The target is a probable Brix domain-containing ribosomal biogenesis protein from Methanococcales, possibly a single domain of it: MNNMIITTSRKPSQRTRSFANDLARALNVEYLTRGKTPLREIFEYYDKVIIIEEFKGNPGKLKIYDVLRNRILSMFISIKLQKEVCGERVTNDNGLAVKYTENTKEYCNLFLDYGFEFVEDSDFVMSFEKVKYRNPPTDKNKMVLFSIQFYKNDRKVGPLIRVKSIKTFDKIDVK

The starting design is a 77-residue minibinder with three helices: DLMIFILRNLLTNGIEAARESGSKDWKKELDKFLKVAKEVFVENQLQHDGAEGDEEKKKKYEEIFDKTLKEVKEELS

A model of the two together, with the target as the first chain:
């Protein structure tokens, strides 16, 4: 559905604000500066709220609040900014297409269930990708379930989201 | 069940990577991966739940990991 907004935890770092803006550009969704606004006020006006939370000054959690159905999709993440992926800021002025594989189909379906909407054809693509290892990872930071990469005209533009863990909750606890 | 799907996905990816690496030490690398994967899975589940330090939940998640690993190994044999 189209009543979706992106915001952050309070007092976000510059990297968190940059990621929020990159994601808003890619999804063609508004980024709302958090300030002192409590979440319960944001939940009064929006059906879907994407919240970026921090770990040591970096984007570390991505949460999708499905306000109408009182549930949360919660992810532990790491990211690359659009500038880190392709060297520039890139905006989606069109609809958003989607790609996935058999290995990532269930993750894509979960985003659909939490209110993501895709068009059949667009130059801008949200791609759910399997992480392929040459060697099994033995570093905790490299234990990634899947990644989300954005493309424009088949070129990687970002942001890149590496999802380390994902879980759903059937109740929103207002903070 | 999303938790079991995630766990199977993680395990399958790591086992495939070890087998496909071409390394003579792939079984040793797989054991090392599995130890880390178990720690990460349990830690992530507890952190999602807000239950860090809960020894009963920790043991529950360790048992789920061990059972699922056994099932995945049988399927990939």

The site on the target includes a helical patch at Glu106, Tyr107 and Leu110, a stretch of mostly loop from Lys130 to Met143, and a strand surface carrying Ser74, Phe76, Leu145 and Lys164 through Phe169. Every structure and binding outcome here is a computational prediction, not a measurement.

Each round tests substitutions in the binder against the working design, the best version so far.

## Round 1

Is there any predicted binding penalty from A17I, V40Q and Q47W together?

Result: Yes, a large one, so the starting design stays.

On helix 1, Ile17 keeps alanine's contacts with target Tyr133 and Pro136 and adds Asn135. On helix 2, Gln40 hydrogen-bonds to the backbone of target Met143 but leaves Lys140, while Trp47 reaches target Lys61 as well as Phe76. Meanwhile, binder Gln45 loses its hydrogen bond to target Lys167, and binder His48 leaves target Phe76 and Ser165. The larger side chains may collectively unseat helix 2.

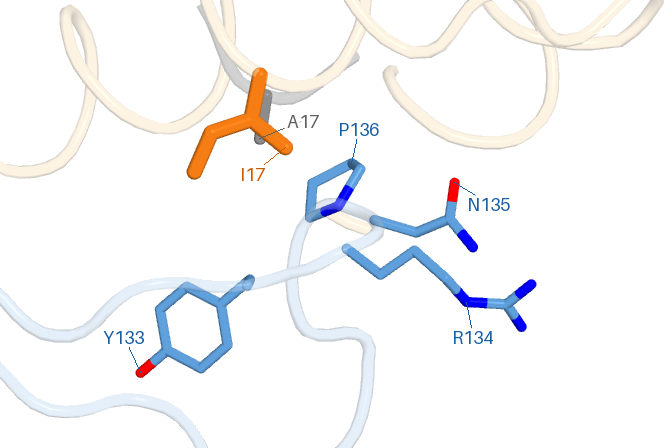
A17I beside target Tyr133, Arg134, Asn135 and Pro136, with the old side chain gray, the new one orange and target residues blue. In every panel, a dashed line is a polar contact in that particular model; the discussion ignores those that don't recur across predictions.

## Round 2

A18S, N44D and Q47N: good idea or bad idea for binding?

Result: Bad idea; predicted binding drops steeply.

In the working design, Ala18 on helix 1 rests on target Pro136, while Asn44 and Gln47 on helix 2 lie against target Phe76. The variant cannot be placed reliably, so its contacts are unknown. A new hydroxyl or charge may suit these nonpolar rings poorly, but the three effects cannot be separated.

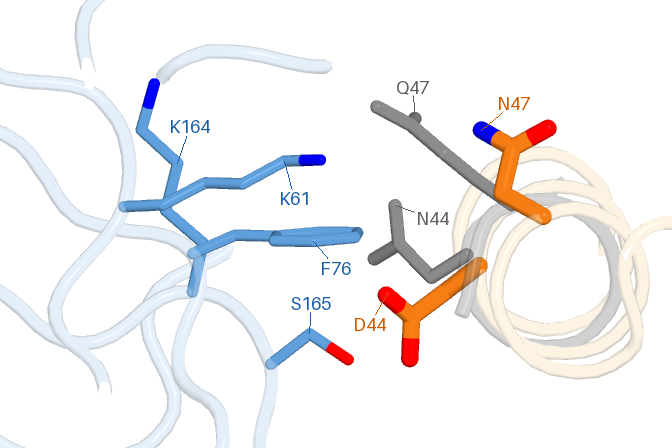
N44D and Q47N, overlaid on the earlier design's pose, near target Lys61, Phe76, Lys164 and Ser165.

## Round 3

Can you tell me whether Y61F is likely to improve or spoil binding?

Result: It is predicted to spoil it badly.

Binder Tyr61, on helix 3, hydrogen-bonds to target Lys167. Phenylalanine keeps the ring but lacks the hydroxyl, and it makes no lasting contact. The bond from binder Gln45 to the same lysine also disappears, suggesting that the hydroxyl helps organize the polar groups around it.

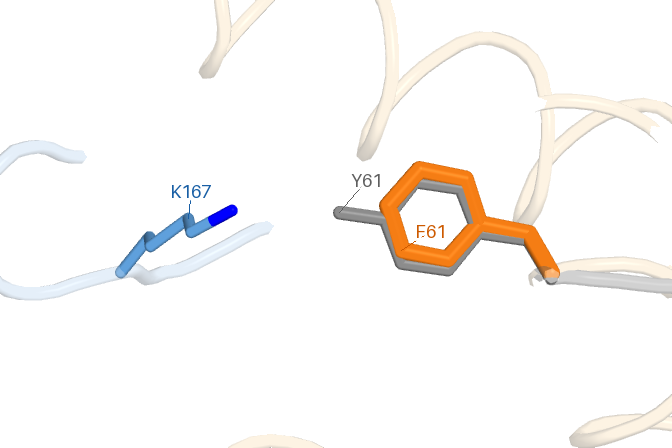
Y61F beside target Lys167.

## Round 4

Does the V40T variant outperform the working design in predicted binding?

Result: Yes, it does, and it becomes the working design.

On helix 2, Thr40 touches target Lys140 and Met143 just as valine does, and binder Leu10 gains contact with target Leu145. Threonine keeps valine's compact, branched shape while swapping a methyl for a hydroxyl, which may suit a spot between a charged and a nonpolar residue. No new hydrogen bond appears, so the contacts explain the gain only partly.

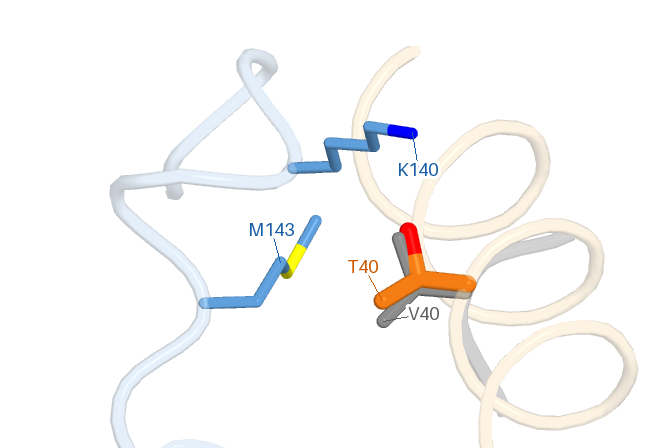
V40T beside target Lys140 and Met143.

## Round 5

How does a variant with I6S, E29D and H48F stack up against the working design?

Result: Ahead of it in predicted binding, so all three are carried forward.

On helix 1, Ile6 lies against target Tyr107, Leu145 and Ile166. Ser6 keeps Leu145 and hydrogen-bonds to Tyr107, while binder Leu2 gains Tyr107 and Ile166, perhaps using the vacated space. On helix 2, position 29 only grazes the target loop either way. Phe48 gives up histidine's hydrogen bond to target Ser165 but keeps its packing on target Ser74, Phe76, Ser165 and Lys167 and adds Ile166 and Phe169. A nonpolar ring plausibly suits this partly aromatic surface.

The gain belongs to the set, and it comes despite losses: binder Leu10 leaves target Leu145, binder Glu16 loses its salt bridge to target Lys130, and binder Gln45 loses its bond to target Lys167.

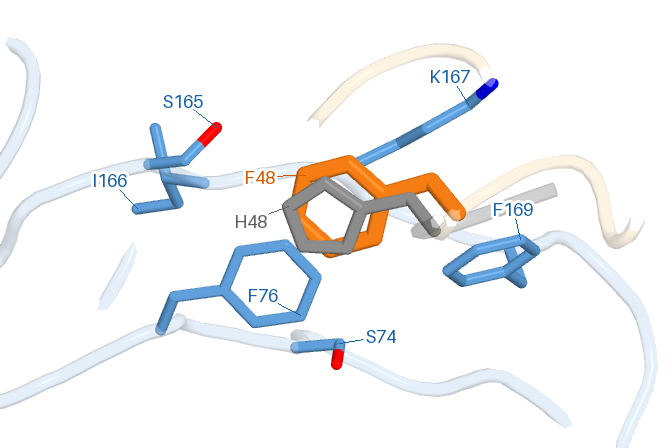
H48F among target Ser74, Phe76, Ser165, Ile166, Lys167 and Phe169.

## Round 6

Do L2E, S6A and E43S carry any binding penalty?

Result: Yes, a heavy one is predicted.

No trustworthy arrangement of the complex emerges, so we reason from what is removed. Glu2 brings a charge where leucine nestles against target Tyr107, Leu110 and Ile166. Ala6 lacks the hydroxyl that bonds to Tyr107, and Ser43 on helix 2 cannot replace glutamate's salt bridge to target Lys140. Any of these could contribute.

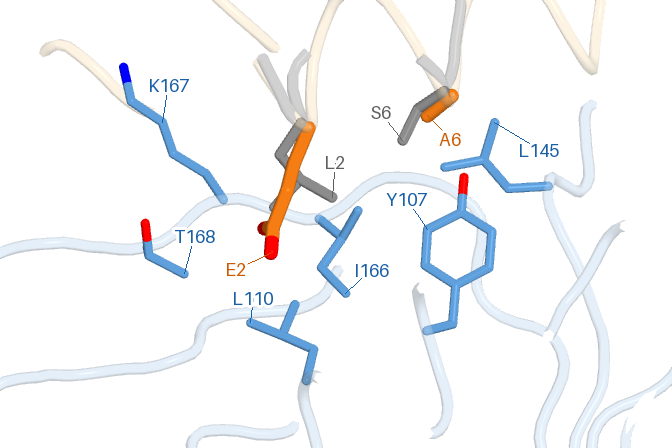
L2E and S6A, overlaid on the earlier design's pose, near target Tyr107, Leu110, Leu145, Ile166, Lys167 and Thr168.

## Round 7

What about N44D alone: good idea or bad?

Result: Bad idea; expected binding falls sharply.

Binder Asn44 sits against target Phe76 and Ser165, and with aspartate the binder has no dependable modelled position. The two side chains are nearly the same shape, so the likely difficulty is partly burying a negative charge beside an aromatic ring. This substitution could by itself account for round 2, although the working design has since changed.

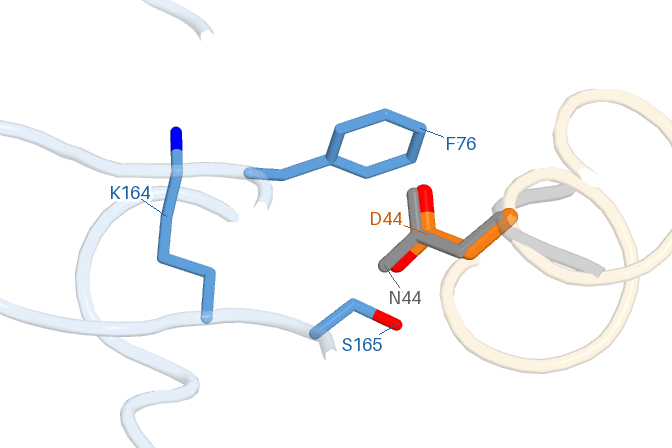
N44D, overlaid on the earlier design's pose, near target Phe76, Lys164 and Ser165.

## Round 8

Would you expect K32Q to improve binding or spoil it?

Result: It seems to do neither in the prediction, and Lys32 stays.

Lysine and glutamine both lean from helix 2 onto target Thr138. That contact probably uses the side chain's carbon stem and has little need of a positive charge.

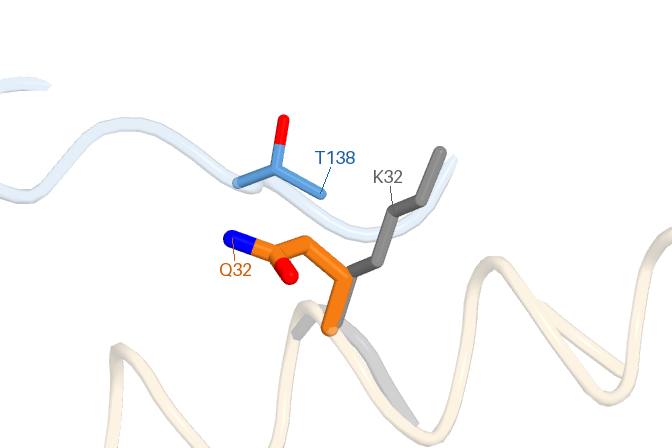
K32Q beside target Thr138.

## Round 9

Does the variant with F5Y, V36A and F48R outperform the working design?

Result: No, its predicted binding is far weaker.

On helix 1, Tyr5 keeps phenylalanine's contacts with target Glu106 and Tyr107 and adds hydrogen bonding to the target backbone from Glu102 to Lys105. Binder Asn9 also gains a hydrogen bond, and binder Glu16 regains its salt bridge.

On helix 2, however, Ala36 keeps only target Thr138, losing Lys140 and Met143. Arg48 finds no stable contact where phenylalanine covers the strands, and binder Asn44 and Gln47 both leave target Phe76. The lost packing seems to outweigh the new polar bonds.

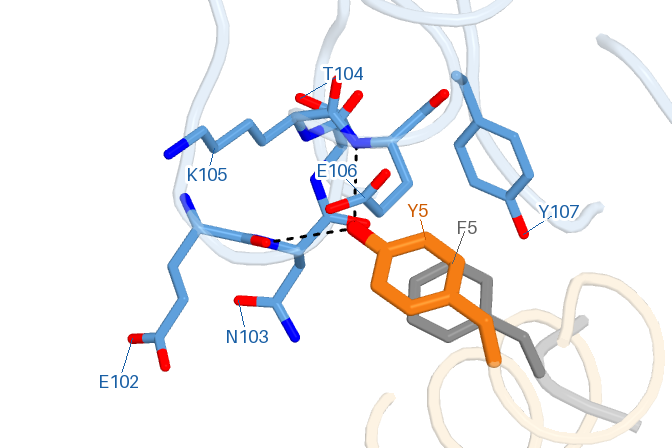
F5Y beside target Glu102, Asn103, Thr104, Lys105, Glu106 and Tyr107.

## Round 10

How do D29E, K32R and A37E, all on helix 2, stack up against the working design?

Result: Far behind it in modelled binding.

Position 29 goes from grazing target Pro136 to resting on it, while Arg32 leaves target Thr138 and merely brushes Asp139. Glu37 still touches target Met143, now setting a charge where alanine offers a methyl. Binder Ala17 and Ala18 slide from target Pro136 to Pro137, and target Tyr133 trades Ala17 for binder Leu10. The added bulk and charge may shift how the loop sits across both helices.

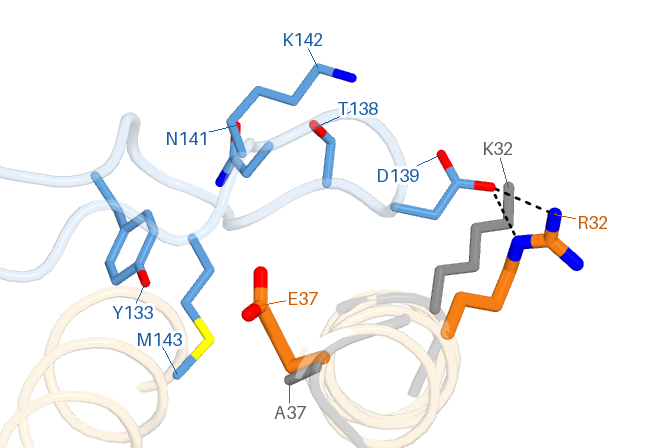
A37E and K32R near target Tyr133, Thr138, Asp139, Asn141, Lys142 and Met143.

## Round 11

Any binding penalty from F5P, S6G and A37Y?

Result: Yes, the predicted penalty is severe.

The variant's placement is too uncertain to read contacts from. Proline and glycine both tend to destabilize helices, and here they also remove the ring and hydroxyl that engage target Tyr107. Tyr37 may additionally crowd target Met143, where alanine already makes contact.

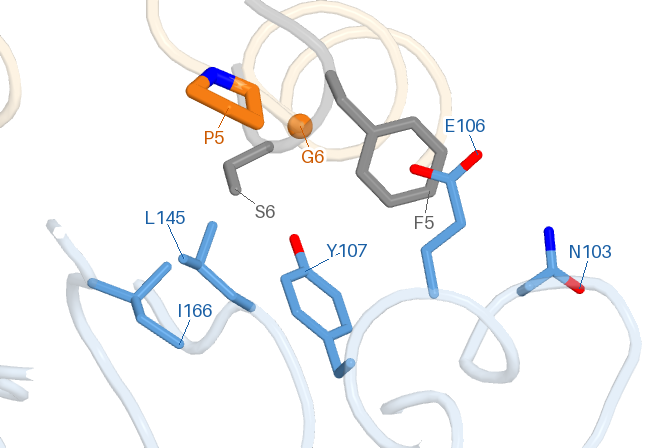
F5P and S6G, overlaid on the earlier design's pose, near target Asn103, Glu106, Tyr107, Leu145 and Ile166.

## Round 12

Is D54N a good idea or a bad one?

Result: Neither, really. Predicted binding holds steady, and Asp54 stays.

This position lies in a binder loop, and neither side chain makes persistent contact with the target. Removing the charge here apparently matters little.

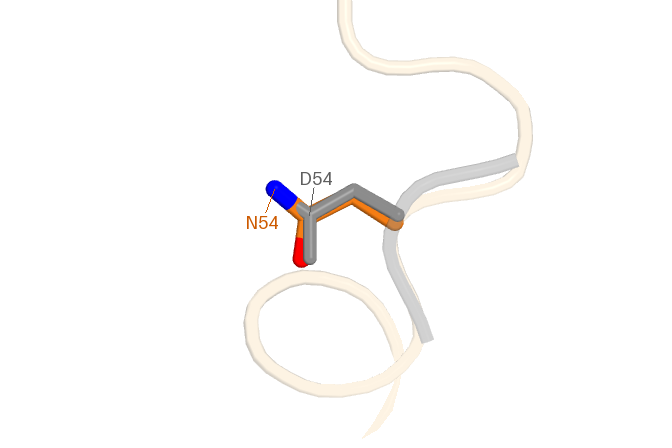
D54N, with no target residue close enough to draw.

## Round 13

Could you say whether K70A tends to improve or spoil binding?

Result: Neither, according to the prediction, so Lys70 remains.

Position 70 on helix 3 has no regular partner on the target before or after. Alanine is comfortable in helices, so the fold is probably undisturbed too.

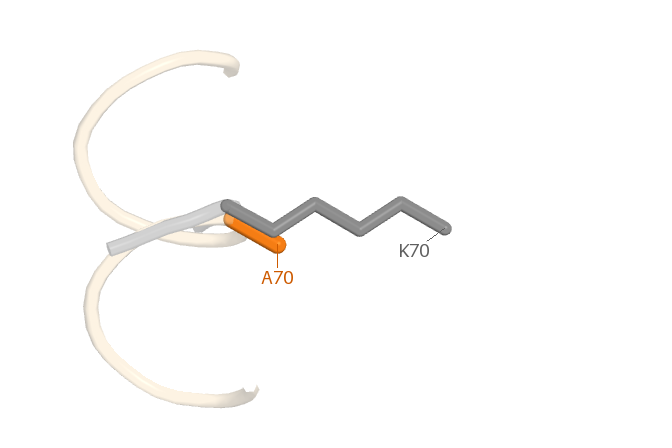
K70A, with no target residue near enough to show.

## Round 14

Does the F48M variant outperform the working design?

Result: No, they are predicted to perform alike, and Phe48 is kept.

Met48 covers the same target strand residues except Phe169, while binder Gln45 and Tyr61 gain hydrogen bonds to target Lys167. These changes may offset one another. Position 48 seems able to do without a ring if a sizeable, uncharged side chain fills the space.

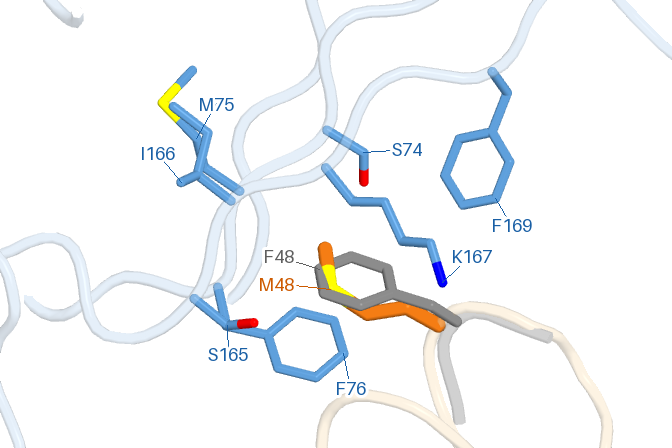
F48M among target Ser74, Met75, Phe76, Ser165, Ile166, Lys167 and Phe169.

## Round 15

Where do N13T, D29G and E43H stand against the working design?

Result: A long way behind in computed binding.

On helix 1, Thr13 touches target Tyr133 as asparagine does. Gly29 still skims the target loop but may loosen helix 2. His43 loses glutamate's salt bridge to target Lys140 and finds no replacement. That is the clearest contact lost, although this round does not isolate its cost.

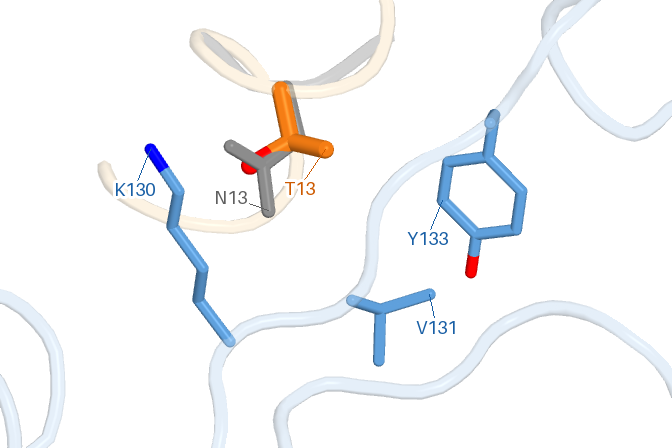
N13T near target Lys130, Val131 and Tyr133.

## Round 16

Is there a binding penalty from N13E, S21D and V36M?

Result: Yes, a clear predicted penalty, though not a drastic one.

Glu13 keeps target Tyr133 and reaches Lys130 without forming a salt bridge. Position 21 on helix 1 remains only lightly in touch with target Asn135. Met36 keeps target Thr138 and Met143 but trades Lys140 for Asp139, while binder Leu10 and Ala17 gain contacts with the loop. Methionine may fit less neatly than valine, but the contacts give no clear explanation.

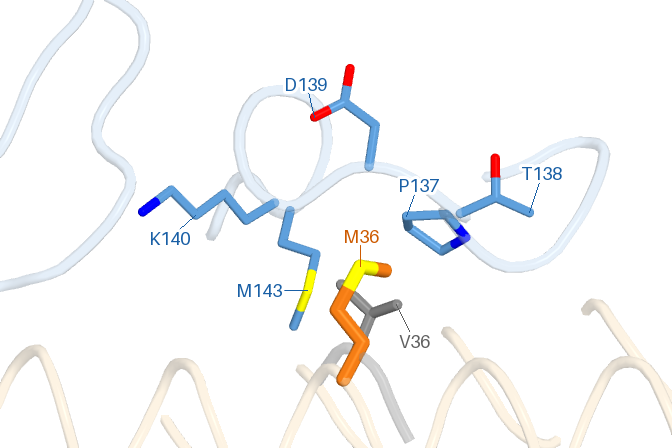
V36M near target Pro137, Thr138, Asp139, Lys140 and Met143.

## The final design

The best design overall comes from round 5. It carries I6S, E29D, V40T and H48F, has a confidently modelled interface, and is predicted to bind better than the starting design.

Final sequence: DLMIFSLRNLLTNGIEAARESGSKDWKKDLDKFLKVAKETFVENQLQFDGAEGDEEKKKKYEEIFDKTLKEVKEELS

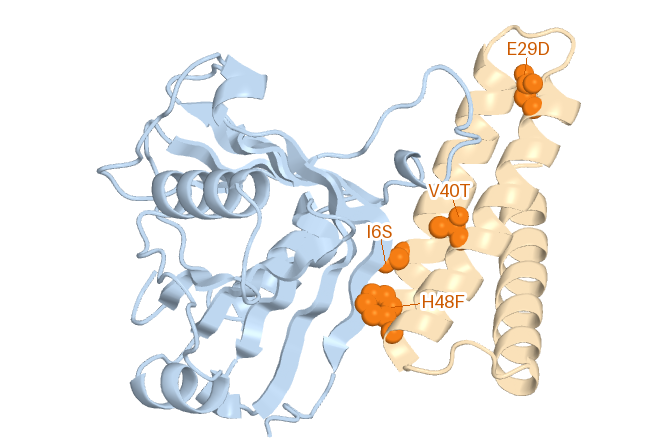
The final complex, with the target pale blue, the binder pale orange and the side chains that differ from the start as orange spheres.

## What does this target want from a binder?

Against the target's strands, the predictions favor a large nonpolar side chain at binder position 48, either phenylalanine or methionine, and neutral Asn44 beside target Phe76. Binder Asp49 pairs with target Lys167. The hydroxyl of binder Tyr61 looks worth keeping, although its bond to that lysine is absent from the final model.

Along the target's loop, they favor compact side chains at binder positions 17, 18, 36, 37 and 40, especially threonine at 40. Binder Phe33 covers target Pro136, Pro137 and Met143, and binder Glu43 supplies a negative charge for target Lys140. Around target Tyr107, they favor nonpolar Leu2 and Phe5 on the binder, with a small hydrogen-bonding Ser6. Binder positions 32, 54 and 70 tolerate the neutral replacements tested alone.

The predictions argue most directly against aspartate at 44 and phenylalanine at 61. With less certainty, because these changes come in groups, they also discourage charges at 2, 37 and 48, bulk against the target loop, loss of Glu43, and proline or glycine within the helices. They give little reason to trade established packing for extra hydrogen bonds.